The target is an FtsK gamma domain-containing protein from Anaerolineae, and the sequence used here may be just one domain of it. Its binding site combines helical residues, strand residues and a loop at the end of the chain.

Target sequence: MNSTTNFEVTQDVRQKVIKFVIQNGFITNRQCRLLLGIGYGQAIALFRKLVESGELIREGKTSSVRYRLPIK

Starting nanobody (VHH): QVQLVESGGGLVQAGGSLRLSCAASRRLSNVILLAWFRQAPGKEREFVAKIEDSDGSTTYGDSVKGRFTISRDKGKNTVYLQMDSLKPEDTAVYYCAALLKDSGSSSGRVNVYWGQGTQVTVSS

Numbering runs sequentially along each chain, without an antibody scheme, and every mutation is in the nanobody. All structures and binding effects here are inferred by computation, not observed.

## Mutant 1

What do T59I in CDR2 and L99T in CDR3 do to the starting design?

Result: Predicted binding is far weaker, and no reliable pose emerges. T59 only grazes the target's Q23, whereas L99 packs against target I18 and I22. A smaller, polar threonine may cover those isoleucines poorly, but the two mutations cannot be separated.

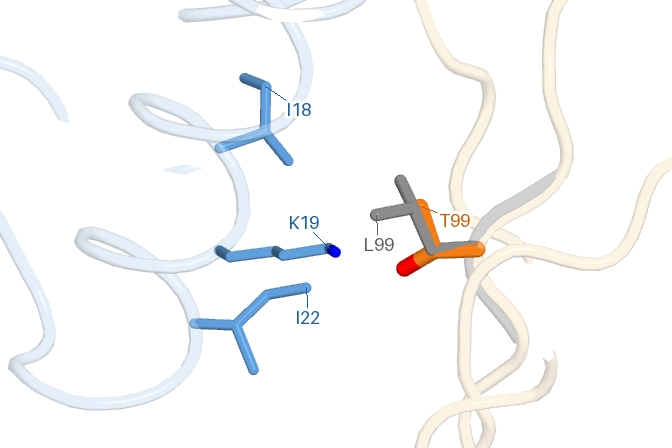
L99T laid onto the earlier pose near I18, K19 and I22, with the old side chain gray, the new one orange and target residues blue. Each close-up shows one of several predicted models, with close polar atoms joined by dashes; a bond that most other predictions lack is treated as absent in the text.

## Mutant 2

How does R109D, in CDR3, affect binding?

Result: The predicted effect is strongly negative. R109 hydrogen-bonds to the backbone of target S53 and rests against S53 and E55. The mutant has no dependable pose, plausibly because aspartate cannot donate that bond and brings a negative charge near E55.

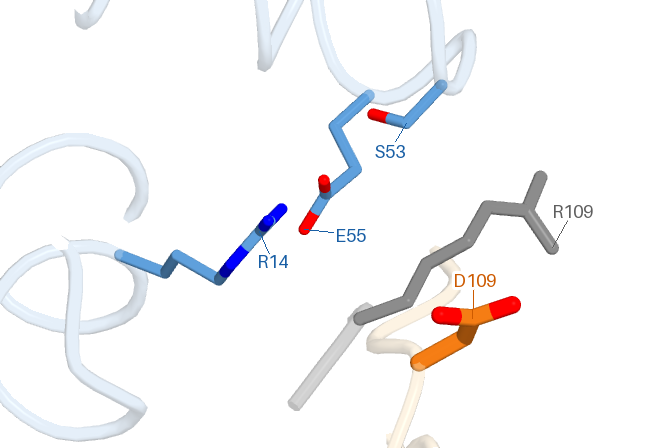
R109D overlaid on the earlier pose, with target R14, S53 and E55.

## Mutant 3

What happens with L99W?

Result: Predicted binding is much weaker, with no convincing complex. Tryptophan is hydrophobic like leucine, but its broad, rigid ring may not fit the space against target I18 and I22.

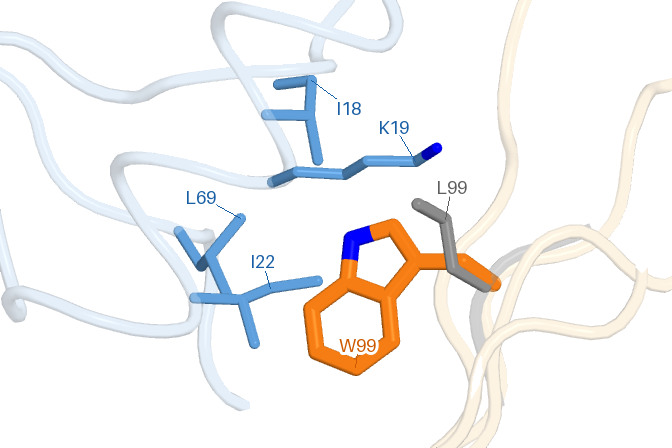
L99W overlaid on the earlier pose, with target I18, K19, I22 and L69.

## Mutant 4

And L99R, at the same position?

Result: The predicted effect is again strongly negative, and the pose is uncertain. Arginine would put a charge against the target's nonpolar I18 and I22, close to its positive K19, which probably suits this spot poorly.

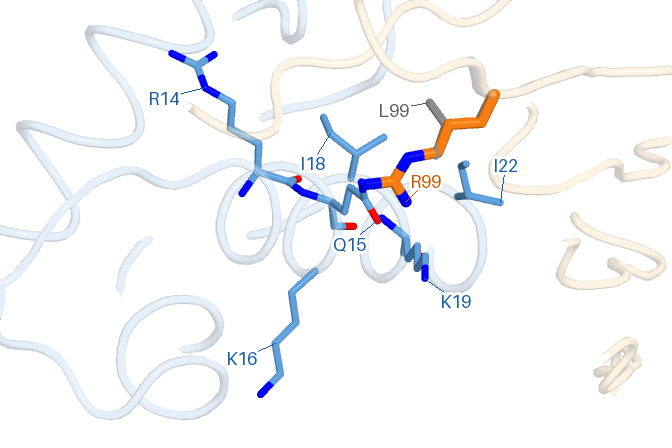
L99R overlaid on the earlier pose, with target residues including I18, K19 and I22.

## Mutant 5

What does V112H do in CDR3?

Result: It makes predicted binding far weaker. V112 packs against L69 in the target's loop, and with histidine no pose is trustworthy. A polar ring is likely a poor partner for that leucine.

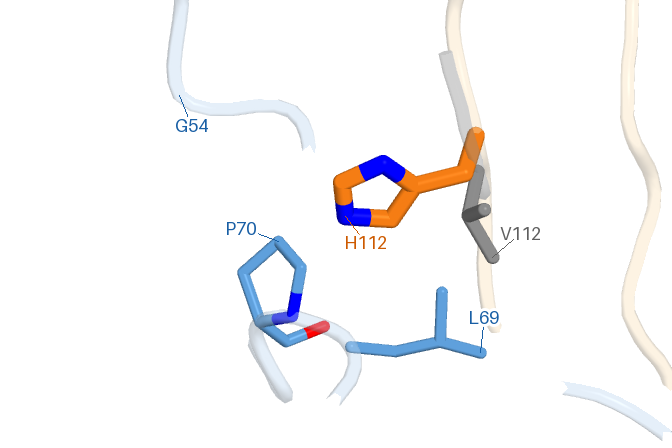
V112H overlaid on the earlier pose, with target G54, L69 and P70.

## Mutant 6

What comes of S107T, also in CDR3?

Result: Predicted binding is stronger, and this becomes the best design so far. Serine and threonine both hydrogen-bond through their backbone to target R14, while the nanobody's framework W114 gains packing against target I71. Branched threonine may steady the loop, though the local contact does not explain the gain.

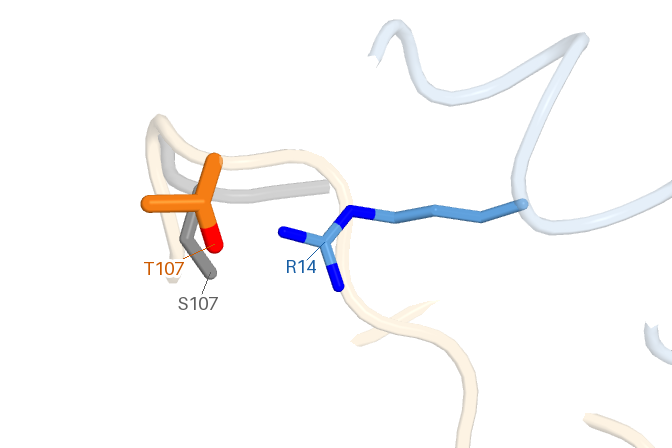
S107T beside target R14.

## Mutant 7

How does the S107T design respond to I32K in CDR1 together with L99F?

Result: The predicted effect is strongly negative, leaving no reliable pose. I32 lies against target Q15, and L99 against I18 and I22. Either the new charge or the bulkier ring could be responsible.

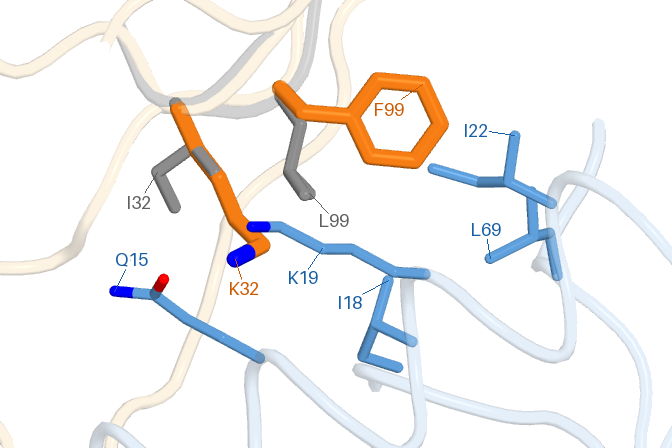
L99F and I32K overlaid on the earlier pose, with target residues including Q15, I18 and I22.

## Mutant 8

What is the effect of K101S in CDR3?

Result: The predicted effect is positive, so K101S joins S107T in the best design so far. Lysine packs against target Q11, which serine hardly reaches, while the nanobody's V110 gains contact with target R14. The loop may settle differently, but the cause is unclear.

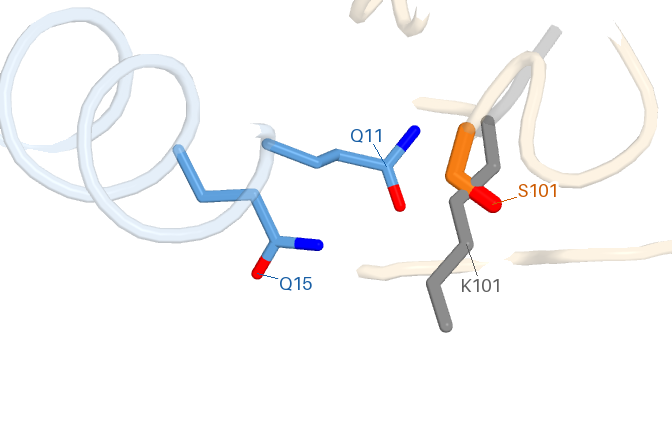
K101S with target Q11 and Q15.

## Mutant 9

What about L99Q and D102L, both in CDR3?

Result: Predicted binding is far weaker than for the best design so far, with no credible pose. D102 only brushes target Q11. Putting polar glutamine against target I18 and I22 is the likelier problem, although neither mutation is tested alone.

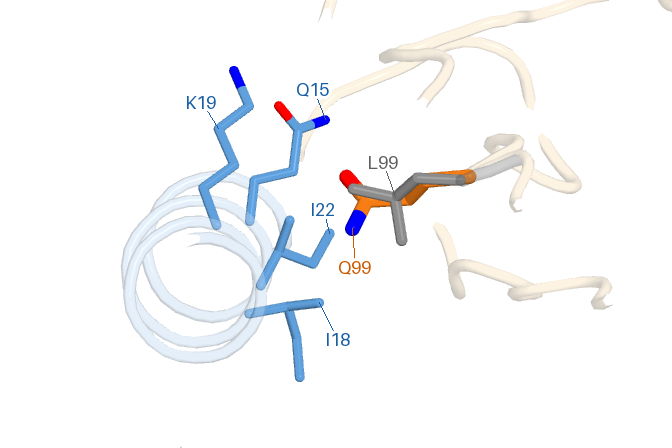
L99Q overlaid on the earlier pose, with target Q15, I18, K19 and I22.

## Mutant 10

How do the neighboring mutations S101R and D102I fare?

Result: The predicted effect is negative. Both old residues skim target Q11; R101 merely skims Q11 and Q15, and I102 has no consistent contact. The nanobody's V110 trades packing on target R14 for E55, and W114 loses target I71. These shifts may matter more than the mutated side chains' own contacts.

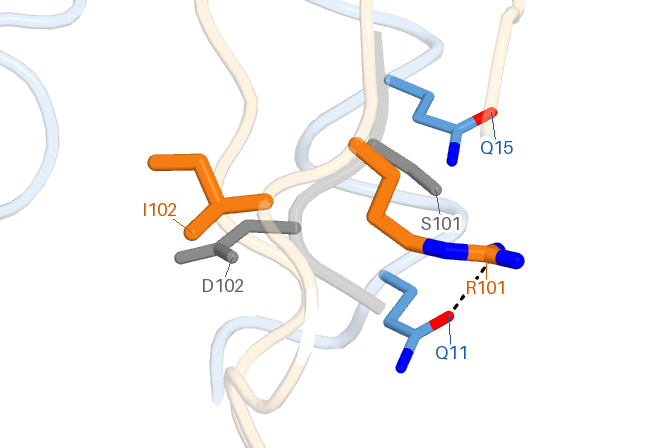
S101R and D102I with target Q11 and Q15.

## Mutant 11

What follows from L33F in CDR1 plus R109P?

Result: Predicted binding becomes much weaker, and the complex is poorly defined. L33 packs against target K19 and I22, where phenylalanine may be too large. Proline cannot supply R109's hydrogen bond to target S53 and restricts the backbone. Either could account for the loss.

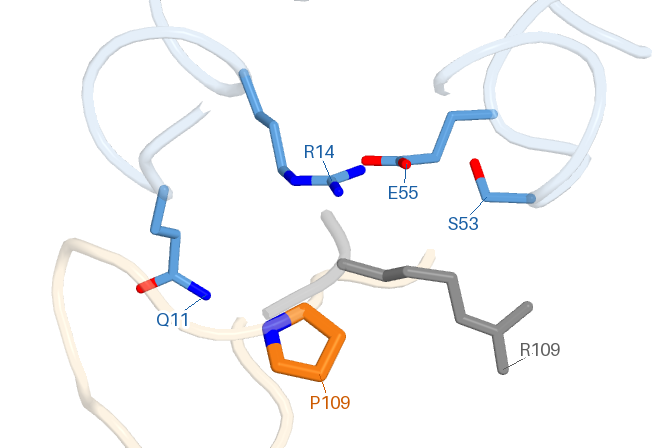
R109P overlaid on the earlier pose, with target Q11, R14, S53 and E55.

## Mutant 12

What do K50T and T59S do in CDR2?

Result: They give weaker predicted binding. K50 lightly touches target I22 and Q23, while T50 hydrogen-bonds to Q23; position 59 stays marginal. Elsewhere, the nanobody's S106 gains a backbone-to-backbone bond with target Q11 and W114 reaches target K72, but R109 stops packing on target S53. The contacts do not readily explain the decline, and added hydrogen bonds evidently guarantee little.

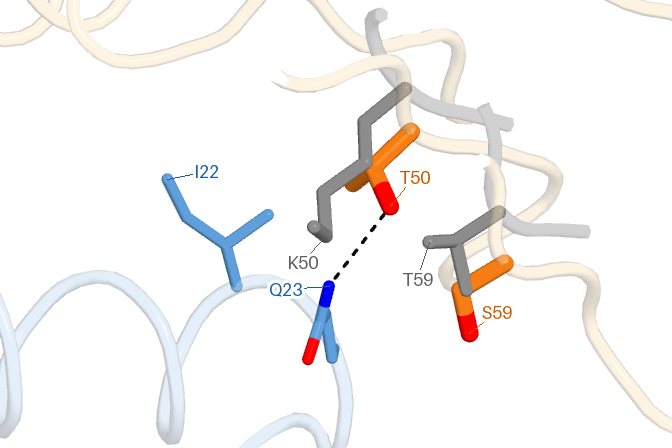
K50T and T59S with target I22 and Q23.

## Mutant 13

How does V110K, in CDR3, change things?

Result: Its predicted effect is strongly negative, with no dependable pose. V110 packs against target R14 and Q15, and its backbone bonds to E55. Lysine probably brings a positive charge too near R14, in a place suited to nonpolar packing.

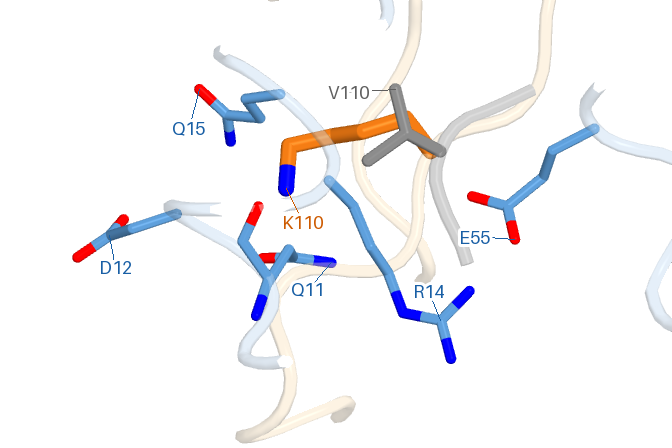
V110K overlaid on the earlier pose, with target residues including R14, Q15 and E55.

## Mutant 14

What happens when S101K is combined with V110L?

Result: Predicted binding is stronger, and both mutations enter the best design so far. The restored K101 packs against target Q11 again. L110 keeps valine's contacts with target R14, Q15 and E55 and adds I18. Leucine's longer reach is a plausible cause, though this pair alone cannot establish it.

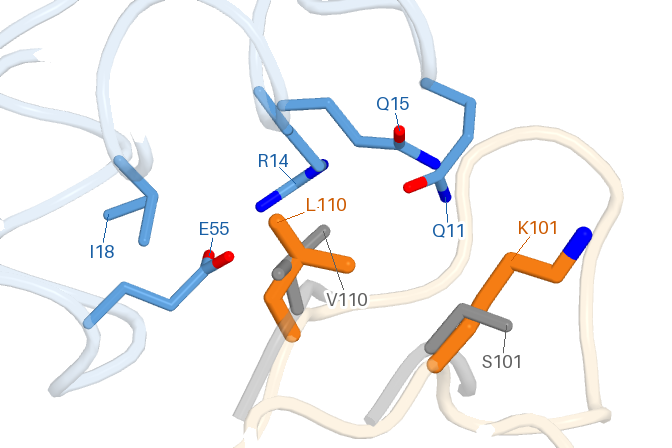
V110L and S101K with target Q11, R14, Q15, I18 and E55.

## Mutant 15

How does that design take L99R with R109G?

Result: The predicted effect is strongly negative, and no pose is reliable. Glycine removes the side chain lying against target S53 and E55, while arginine replaces the leucine on I18 and I22. L99R was already damaging alone, so little can be concluded about glycine.

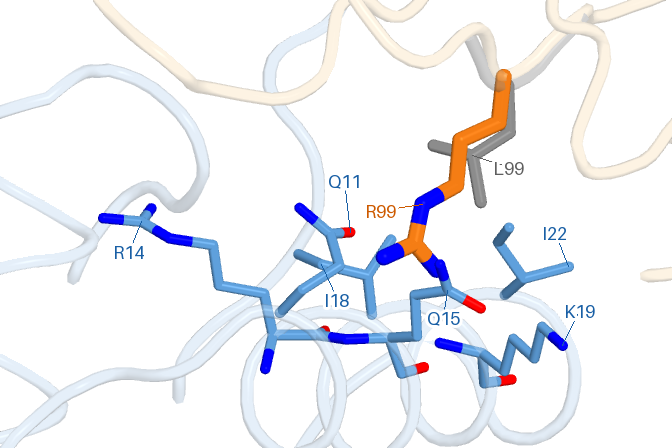
L99R overlaid on the earlier pose, with target residues including I18, K19 and I22.

## Mutant 16

What is the outcome of R109K with V112I?

Result: The predicted effect is positive, making this the best design so far. Here R109 packs against target S53 and E55; K109 keeps the E55 contact and hydrogen-bonds to the S53 backbone. Position 112 shifts from target L69 to P70. Both mutations preserve the side chain's chemical character, and either may supply the gain.

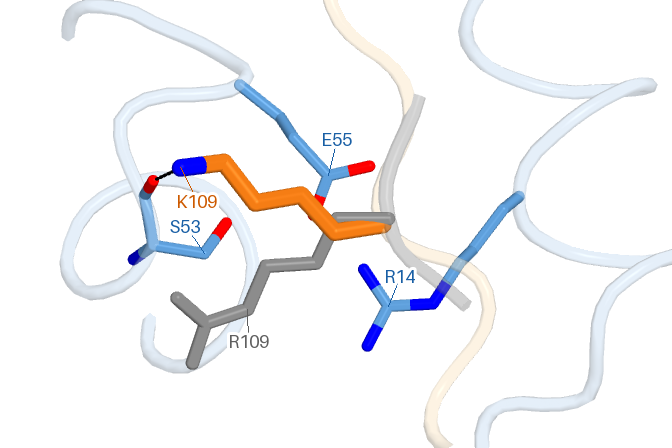
R109K with target R14, S53 and E55.

## Mutant 17

What does L110V do on its own?

Result: Predicted binding is weaker, so leucine stays. Valine retains target I18 and the backbone bond to E55, and packs on E55, but loses R14 and Q15. The nanobody's K109 gains packing on target S53. This single change supports the inference that leucine better spans the helix face.

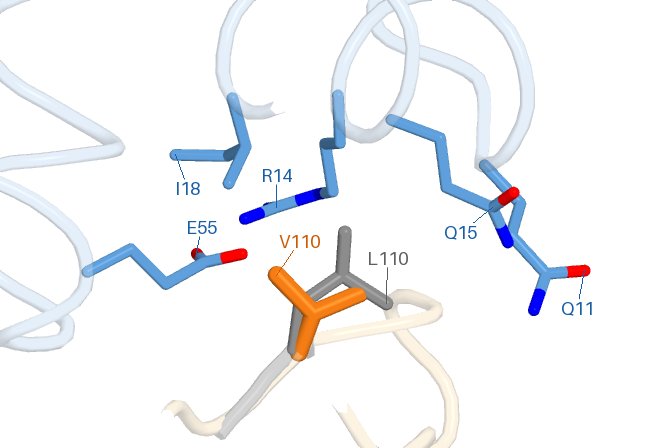
L110V with target Q11, R14, Q15, I18 and E55.

## The overall best design

Mutant 16 is the best overall, carrying S107T, R109K, V110L and V112I, with position 101 back to lysine. Its predicted binding is far stronger than the starting design's, and its interface is modelled with confidence.

Final sequence: QVQLVESGGGLVQAGGSLRLSCAASRRLSNVILLAWFRQAPGKEREFVAKIEDSDGSTTYGDSVKGRFTISRDKGKNTVYLQMDSLKPEDTAVYYCAALLKDSGSSTGKLNIYWGQGTQVTVSS

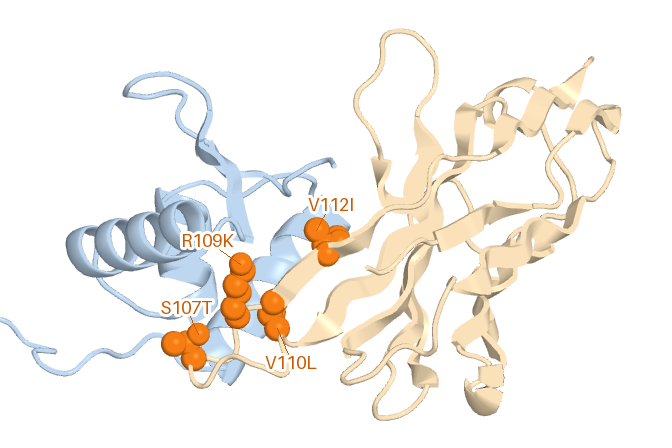
The whole final complex, with the target pale blue, the nanobody pale orange and side chains that differ from the start as orange spheres.

## What this target wants

The predictions favor nonpolar cover for the target's helix: nanobody L99 and L110 on I18, and L33, F37 and F47 on I22. Leucine is preferred at 99, where tryptophan and arginine each give far weaker predicted binding. At 110, leucine does better than valine, and lysine is best avoided.

Beside target S53 and E55, the predictions favor a long, positive hydrogen-bond donor at 109, rather than aspartate. The target's L69 to I71 loop suits valine or isoleucine at 112, rather than histidine, alongside framework W114 and R45. Threonine is favored over serine at 107, while 101 accommodates serine or lysine.

The modelled interface also uses backbone bonds from nanobody G108 and L110 to target Q11 and E55, and salt bridges from nanobody E52 and E44 to target K19 and R66, though the salt bridges go untested. Overall, the predictions favor modest adjustments of shape at the main contacts, avoiding charges or bulky rings where aliphatic side chains already fit.